The target was a CENP-V/GFA domain-containing protein from Sordariomycetes.

Target sequence: MTTEAGSSATYNAGCHCGHITLSVTLSPPLPEHQVLNCNCSICRSAGYLLVYPEENEVEWHDDSRAKCVNYQFNTKKKDQMFCPKCGVSIGIDFRRLKAEDPKRKAYGISVRTFYGIDLDTLKYKKIDGFNQFPPFGDAVRQDAKSVG

Starting nanobody, numbered sequentially along the chain: QVQLQESGGGLVQPGGSLRLSCAASGFTIGSSRMYWVRQAPEKGLEWVSTIGVFYGMTYYKDSVKGRFTVSRDNAKNTLYLQMNSLKPEDAAQYYCAKREYDPDSGRYGGRGYWYRGQGTQVTVSS

The predicted pose of the binder on its target:
């Protein structure tokens, strides 16, 4: 079943070196599809600009999900995916979360990896992750002073 | 078993407001991406709004943005569509909808089935 308003579009994506490639289907398409711009420690450090496709809306090419390296912190239940060859951050795999967590059926994919889009035309939702999602445990603290 | 039941439609004058409700059973509404779609006579289904699982993200067709607000109440397991500044072109049968993953859909991932209720009629007349 389709809806008239062009309810979806598929975007090719990948890292800089081509080792990791994937396709992401968004409904609605960009730029109507809002993109998350969070300032929490991992999002600011990785440069994430995130959309949250469900797992069946992401197609990994050439077994690329398995080619990613995973970084974990805090509860270590989220896999921060990046390319081991070029270092580009791909996004977050939520599928190891608890069965009752609604996020466990999805990925967070950075639109910085999407080919052929203009990041300046997108609709962003800013979220104050610095205050809402501080790191703990073995992660670098983001509240350390930068100046005296 | 997934069931959706829309209500809250009716007759309203241009510029008026209505709040549609979608009572859900068989799943937790806060754990699923939910859609509002509408169908005017002799027209196809038209996407209106989506509410996602992550961070309160909501999405709107351009023609309704600023006038319509999608929300949900997880305690009541109910989805809402607040419609303000209604126009004659908003007149339609309104449905809430959800996709479900179909594990048998092959390597490109499932398209899922669409569940929707019976709909609720919104009529806008001068």
């Amino acid at each position: 079943m389709t809806t008239e308003a062009g309810s979806s579009a598929t975007y090719n994506a990948g890292c800089h070196c081509g080792h990791i490639t994937l396709s992401v289907t968004l409904s609605p398409p960009l730029p109507e599809h809002q993109v998350l711009n969070c300032n929490c420690s991992i999002c600011r450090s990785a440069g994430y600009l995130l959309v949250y496709p469900e797992e069946n809306e992401v197609e990994w090419h050439d077994d690329s999900r398995a080619k990613c390296v995973n970084y974990q912190f805090n509860t270590k239940k989220k896999d921060q995916m990046f390319c081991p060859k070029c270092g580009v951050s791909i996004g977050i795999d939520f599928r190891r979360l608890k069965a009752e967590d609604p996020k466990r059926k999805a990925y967070g994919i950075s639109v910085r990896t999407f080919y052929g889009i203009d990041l300046d035309t997108l609709k962003y939702k800013k979220i104050d992750g610095f205050n809402q999602f501080p790191p703990f445990g073995d992660a670098v603290r983001q509240d350390a002073k930068s100046v005296g | 078993q997934v069931q959706l039941q829309e209500s809250g439609g009716g007759l309203v004058q241009p510029g008026g407001s209505l709040r549609l409700s979608c009572a859900a059973s068989g799943f937790t509404i806060g754990s699923s991406r939910m859609y509002w779609v509408r169908q005017a006579p002799e027209k196809g289904l038209e996407w209106v709004s989506t509410i996602g699982v992550f961070y309160g993200m909501t999405y709107y067709k351009d023609s309704v943005k600023g006038r319509f607000t999608v929300s949900r109440d997880n305690a009541k397991n109910t989805l809402y569509l607040q419609m303000n500044s209604l126009k004659p072109e908003d007149a339609a049968q309104y449905y809430c909808a959800k996709r479900e993953y179909d594990p048998d859909s092959g390597r490109y991932g499932g398209r899922g089935y669409w569940y929707r209720g019976q709909g609720t009629q919104v009529t806008v007349s001068s």

All structures and binding outcomes here were predicted by computation, and none came from an assay.

Y55W/M57Q, when placed in the starting design, shifted predicted binding sharply for the worse. In the binder's CDR2, Tyr55 had rested against target Leu36, Tyr52, Ile127 and Phe133, while Met57 had covered target Gln34, Val35, Leu36 and Lys125. No reliable binding arrangement emerged for the mutant. A larger ring, a more polar neighbor, or both may have fitted this largely hydrophobic patch poorly.

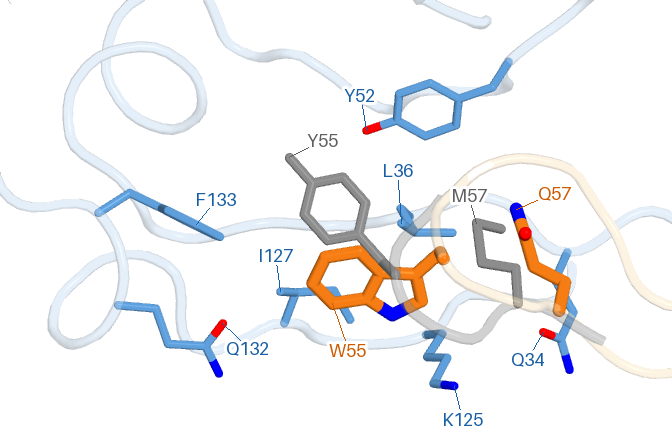
Y55W/M57Q is shown near target Gln34, Leu36, Tyr52, Lys125, Ile127 and Phe133, with old side chains gray, new ones orange and target residues blue. In every panel, a dashed line is a polar contact in that particular model; the text follows the consensus of the predictions, so the two can differ.

When the binder took on R33L/M57D/Y59H, its modelled engagement was severely impaired. Arg33 in CDR1 had formed a salt bridge with target Glu57, and Tyr59 in CDR2 had lain against target Pro28, His33 and Gln34. The mutant could not be placed with confidence. Losing that charge pair and putting aspartate on the hydrophobic site of binder Met57 were both plausible causes.

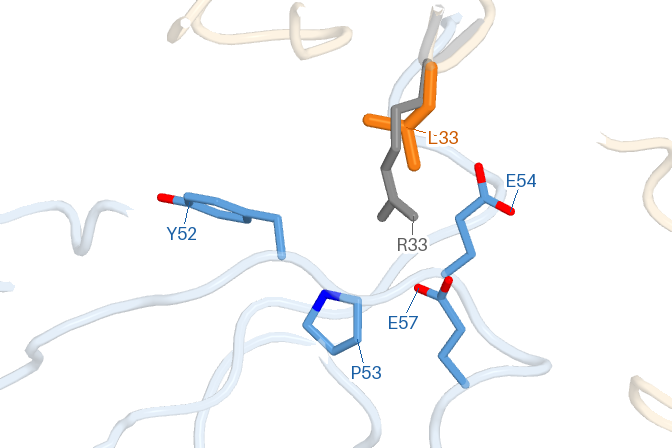
R33L is overlaid on the earlier design's pose, beside target Tyr52, Pro53, Glu54 and Glu57.

The binder was changed by Y55H/M57F/Y108N, and a large predicted impairment followed. Besides altering the two CDR2 packing residues, this removed a CDR3 tyrosine that had touched target Glu59. No convincing complex formed. Histidine's smaller surface and phenylalanine's rigidity may have spoiled the fit, though their effects could not be separated.

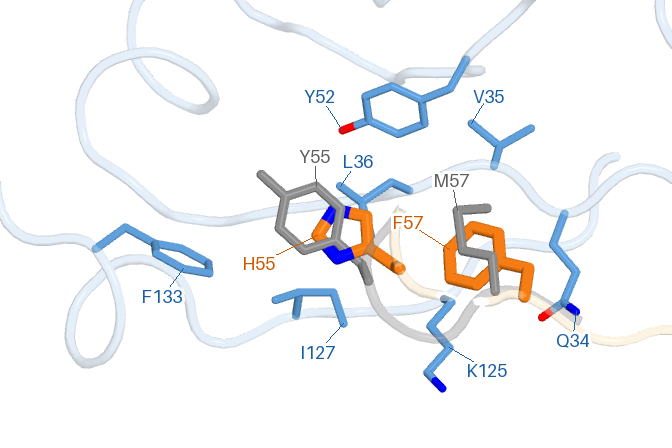
M57F and Y55H are shown with target Gln34, Val35, Leu36, Tyr52, Ile127 and Phe133.

The binder with M57T/G109L was predicted to fall far short of the current lead, still the starting design. Gly109 in CDR3 had only grazed target Asn56, so the likelier culprit was the short, branched threonine, which lacked methionine's reach along target Gln34 to Leu36. Without a trustworthy pose, this remained an inference.

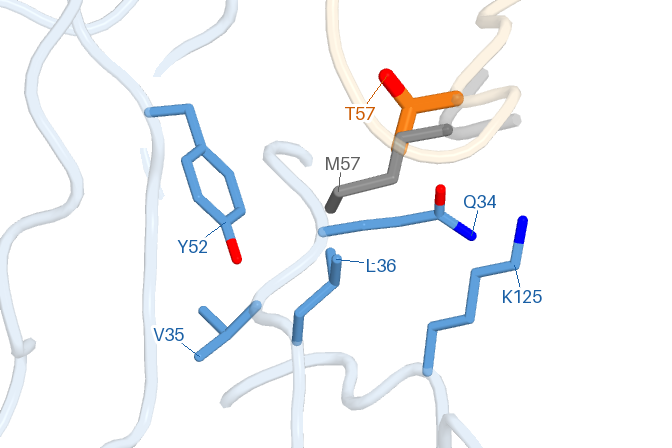
M57T is shown against target Gln34, Val35, Leu36, Tyr52 and Lys125.

F54Q/T58Y/G109A amounted to a major downgrade in computed binding. Phe54 in CDR2 had nestled among target Tyr52, Phe94, Lys103 and Ala106, whereas binder Thr58 had merely brushed target Gln34. The mutant's placement was uncertain. Polar glutamine probably suited the aromatic pocket poorly, although the added bulk of binder Tyr58 could also have contributed.

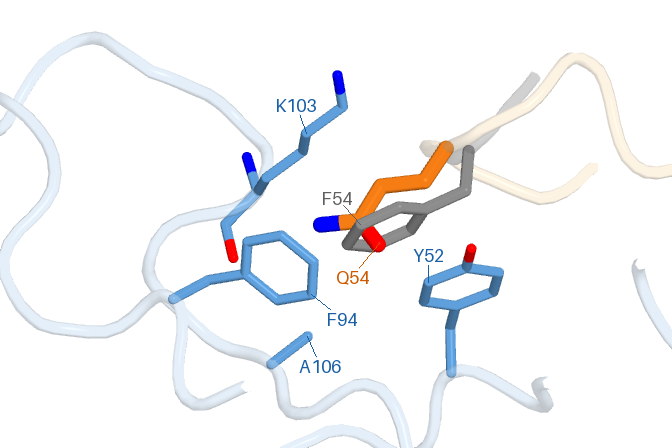
F54Q is overlaid on the earlier design's pose, among target Tyr52, Phe94, Lys103 and Ala106.

I judged G109A/G112I neutral for predicted binding, and it was not kept. Neither new CDR3 side chain held a lasting contact, and only the faint touch on target Asn56 disappeared. This tolerance suggested that G109A had not driven the previous mutant's decline.

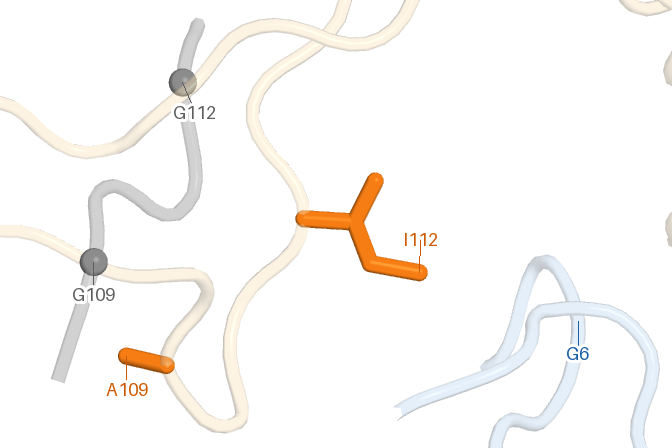
G109A/G112I is shown near target Gly6, with the old binder superimposed on the new pose.

R33H/Y108R/G109L, when introduced into the current lead, moved modelled binding in a strongly unfavorable direction. No dependable pose remained to inspect. Histidine, shorter than arginine and mostly uncharged, was unlikely to preserve the salt bridge to target Glu57, but the two CDR3 changes could have shared the blame.

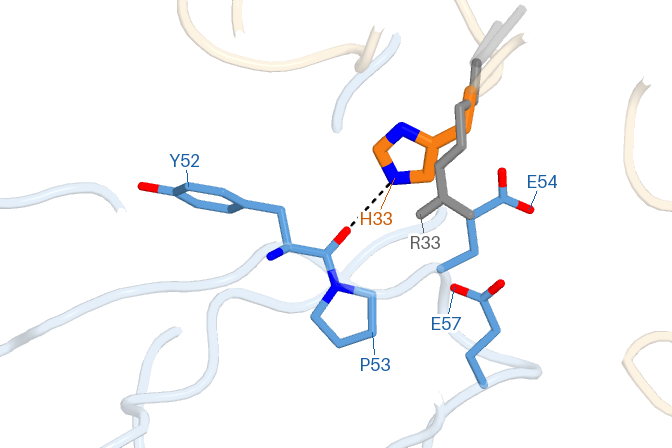
R33H is shown beside target Tyr52, Pro53, Glu54 and Glu57.

Once the binder took on G30M/Y55E, its expected engagement was greatly weakened. Gly30 in CDR1 had made no stable contact, which pointed toward Y55E, although the mutant's binding arrangement was unresolved. Burying a carboxylate against target Leu36, Ile127 and Phe133 would probably have been costly.

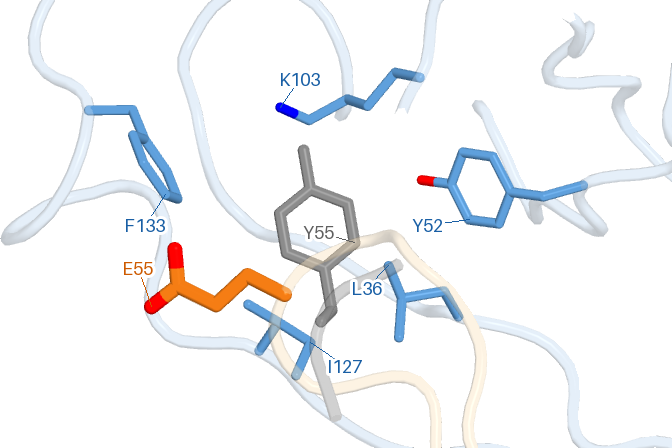
Y55E is shown among target Leu36, Tyr52, Lys103, Ile127 and Phe133.

The binder was changed by Y55R/Y59H, with essentially no net effect on predicted binding, so the current lead stayed. Binder Arg55 gave up target Tyr52 but still lay against Leu36, Ile127 and Phe133, and kept its backbone hydrogen bond to target Lys125. Its long aliphatic stem apparently stood in for the ring. Binder His59 retained the tyrosine's partners and added a hydrogen bond to the backbone of target Gln34, while binder Trp114 picked up target Ala5.

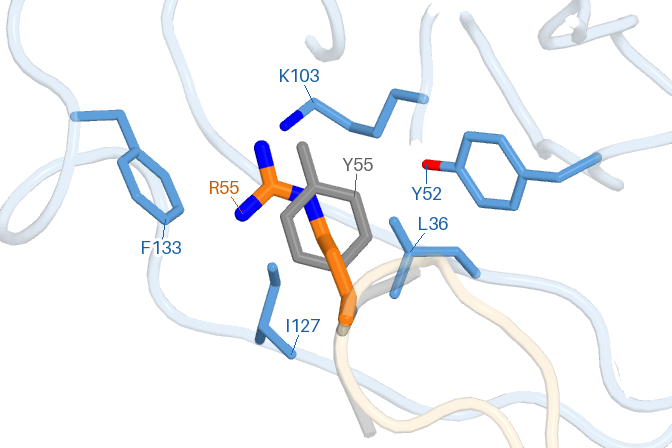
Y55R is shown among target Leu36, Tyr52, Lys103, Ile127 and Phe133.

The binder with D102P/G106K/Y108R was predicted to outbind the current lead and replaced it. None of the new CDR3 residues touched the target consistently, and binder Tyr108's contact with target Glu59 was gone. Binder Tyr101, however, gained packing and a hydrogen bond with target Glu57, while binder Arg33 slipped off target Glu54. Proline may have steadied the adjacent Tyr101, and added positive charge may have suited this acidic stretch, but no single change could be credited.

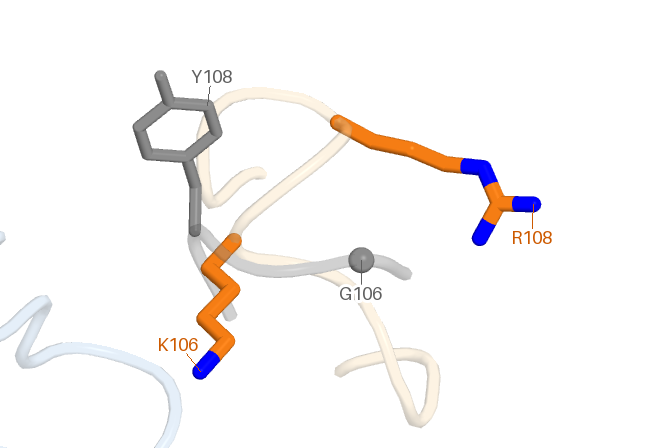
Y108R and G106K are shown with the old binder superimposed on the new pose and no target residue near enough to draw.

S31G/R33G/P103T ranked as a steep downgrade in modelled binding relative to the new lead. Binder Gly31 scarcely reached target Pro102, where serine had packed, and Gly33 offered a backbone hydrogen bond to target Glu54 in place of the salt bridge to Glu57. Binder position 103 stayed out of contact. Elsewhere, binder Met57 lost target Leu36, and binder Asp62 lost its salt bridge to target Lys123. The two glycines may have loosened CDR1 as well as removing a charge pair.

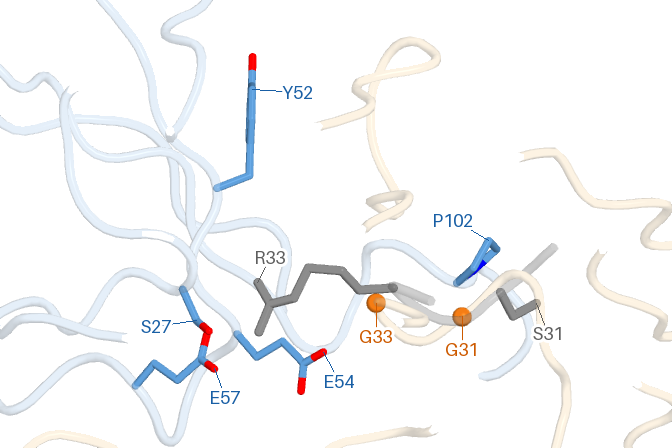
R33G and S31G are shown with target Ser27, Tyr52, Glu54, Glu57 and Pro102.

I rated I29L/S31D/E100R neutral for computed binding, and it was set aside. Binder Leu29 made no lasting contact, and Asp31 sat against target Pro102 as serine had. Binder Arg100 only skimmed target Thr2, and binder Tyr35 gained packing with target Ser27, with no evident net benefit.

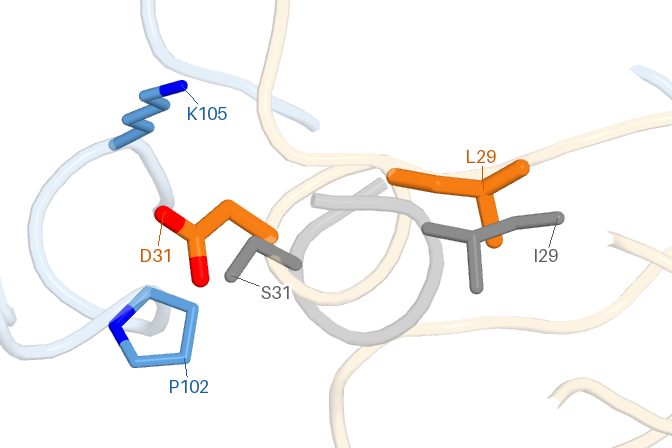
S31D and I29L are shown near target Pro102 and Lys105.

R33K/F54Y/S105R, when placed in the current lead, lowered predicted binding substantially. The mutant found no well-defined pose. Lysine kept the charge but perhaps not the geometry needed to pair with target Glu57, and tyrosine added a hydroxyl to the ring seated against target Tyr52 and Phe94. Binder Ser105 had made only a glancing contact with target Asn56.

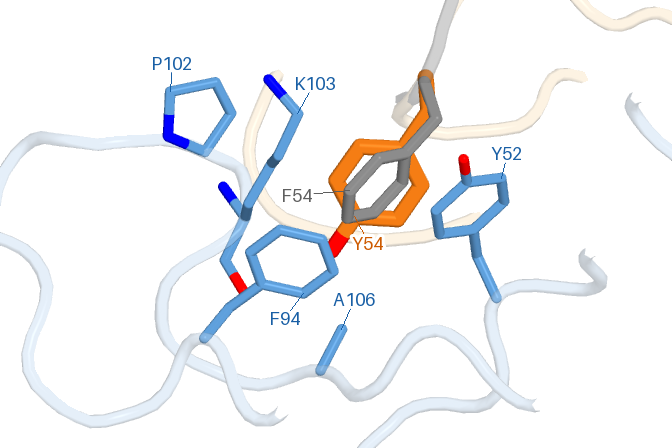
F54Y is shown among target Tyr52, Phe94, Pro102, Lys103 and Ala106.

When the binder took on V53M/F54Y, its computed engagement was badly impaired. Val53 in CDR2 had leaned on target Pro102, and the mutant gave no credible complex. A second decline involving F54Y suggested that the pocket disfavored the hydroxyl, although the longer methionine could also have crowded the site.

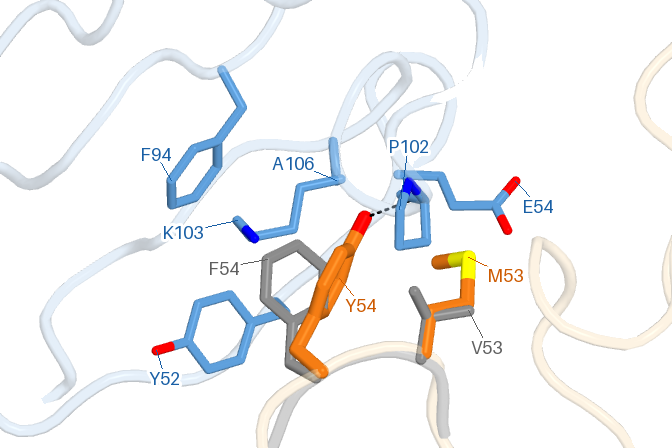
V53M/F54Y is shown with target Tyr52, Glu54, Phe94, Pro102, Lys103 and Ala106.

The binder was changed by G30A/W114Y. Predicted binding improved, and this mutant became the current lead. Trp114 in CDR3 had rested on target Ala5, whereas Tyr114 packed against and hydrogen-bonded to target Ser7, and bonded through its backbone to target Glu4. Binder Ala30 just reached target Pro102. Binder Arg33 regained target Glu54 and binder Arg99 met target Ser27, while framework Val37 and Leu45 released target Ala5. The smaller, hydroxyl-bearing ring plausibly suited the target's polar N-terminal segment, though it was never tested alone.

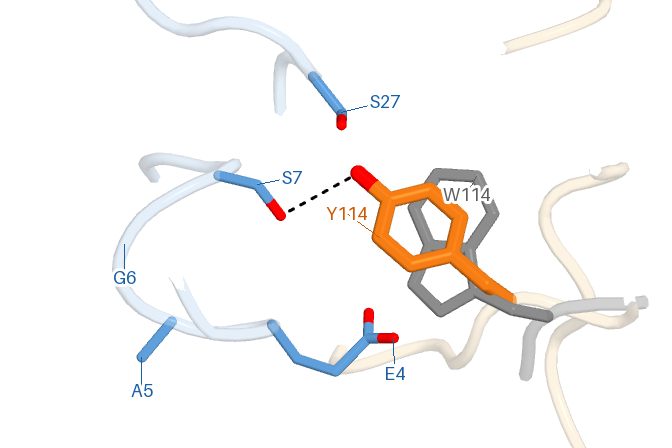
W114Y is shown beside target Glu4, Ala5, Gly6, Ser7 and Ser27.

The binder with V53E/G56H was expected to underperform the current lead by a wide margin. Binder Glu53 exchanged valine's packing on target Pro102 for a position near target Glu54, where like charges probably repelled. Binder His56 made a backbone hydrogen bond to target Lys125, but binder Met57 traded target Tyr52 for Lys125, and binder Arg33 lost target Glu54.

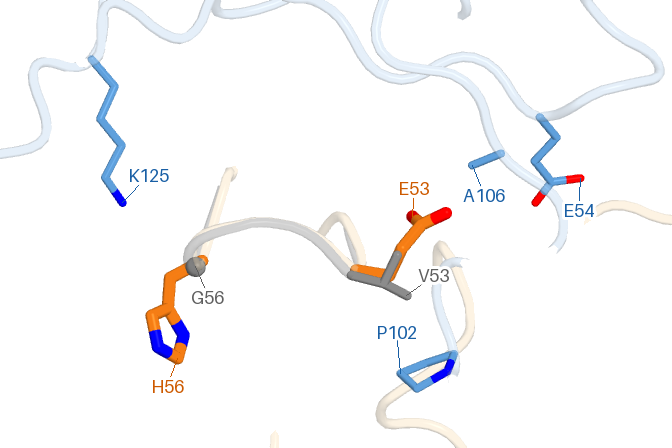
V53E/G56H is shown with target Glu54, Pro102, Ala106 and Lys125.

I counted G56Q/R99Y/G110N a heavy loser for predicted binding, and the current lead stood. Arg99 in CDR3 had hydrogen-bonded to target Ser7 and lain against Ser27, and tyrosine did neither. Binder Tyr35 also lost its hydrogen bond to the backbone of target Ser27, and binder Arg33 parted from target Glu54. Binder positions 56 and 110 had marginal contacts at most, so R99Y seemed the likeliest cause.

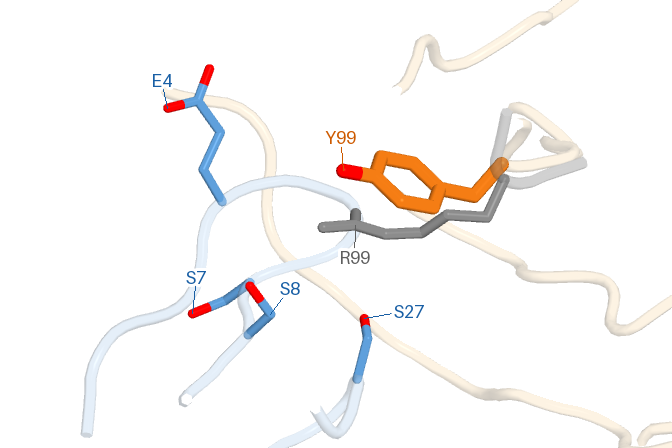
R99Y is shown near target Glu4, Ser7, Ser8 and Ser27.

The best design overall carried G30A/D102P/G106K/Y108R/W114Y. Its predicted binding was far better than the starting design's, with moderate confidence in the modelled interface.

Final sequence: QVQLQESGGGLVQPGGSLRLSCAASGFTIASSRMYWVRQAPEKGLEWVSTIGVFYGMTYYKDSVKGRFTVSRDNAKNTLYLQMNSLKPEDAAQYYCAKREYPPDSKRRGGRGYYYRGQGTQVTVSS

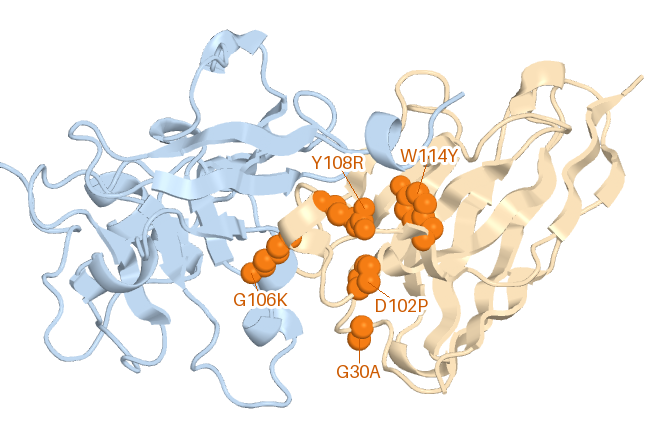
The final complex is shown with the target pale blue, the binder pale orange and the side chains that differ from the start as orange spheres.

The predictions favored a binder built around a hydrophobic CDR2: small, nonpolar Val53 on target Pro102, Phe54 against target Tyr52 and Phe94, and flexible Met57 along target Gln34 to Leu36. Binder position 55 accepted tyrosine or arginine, and position 59 tyrosine or histidine. Around that core, they favored binder Arg33 and Tyr101 for target Glu57, and binder Tyr35, Arg99 and Tyr114 as hydrogen-bonding partners for the target's Ser7 and Ser27 region.

They disfavored acidic side chains at binder positions 53, 55 and 57, and every mutant that replaced binder Arg33, Phe54 or Met57, although each such change came with others. The predicted gains came from leaving that core intact and adjusting its surroundings, chiefly CDR3.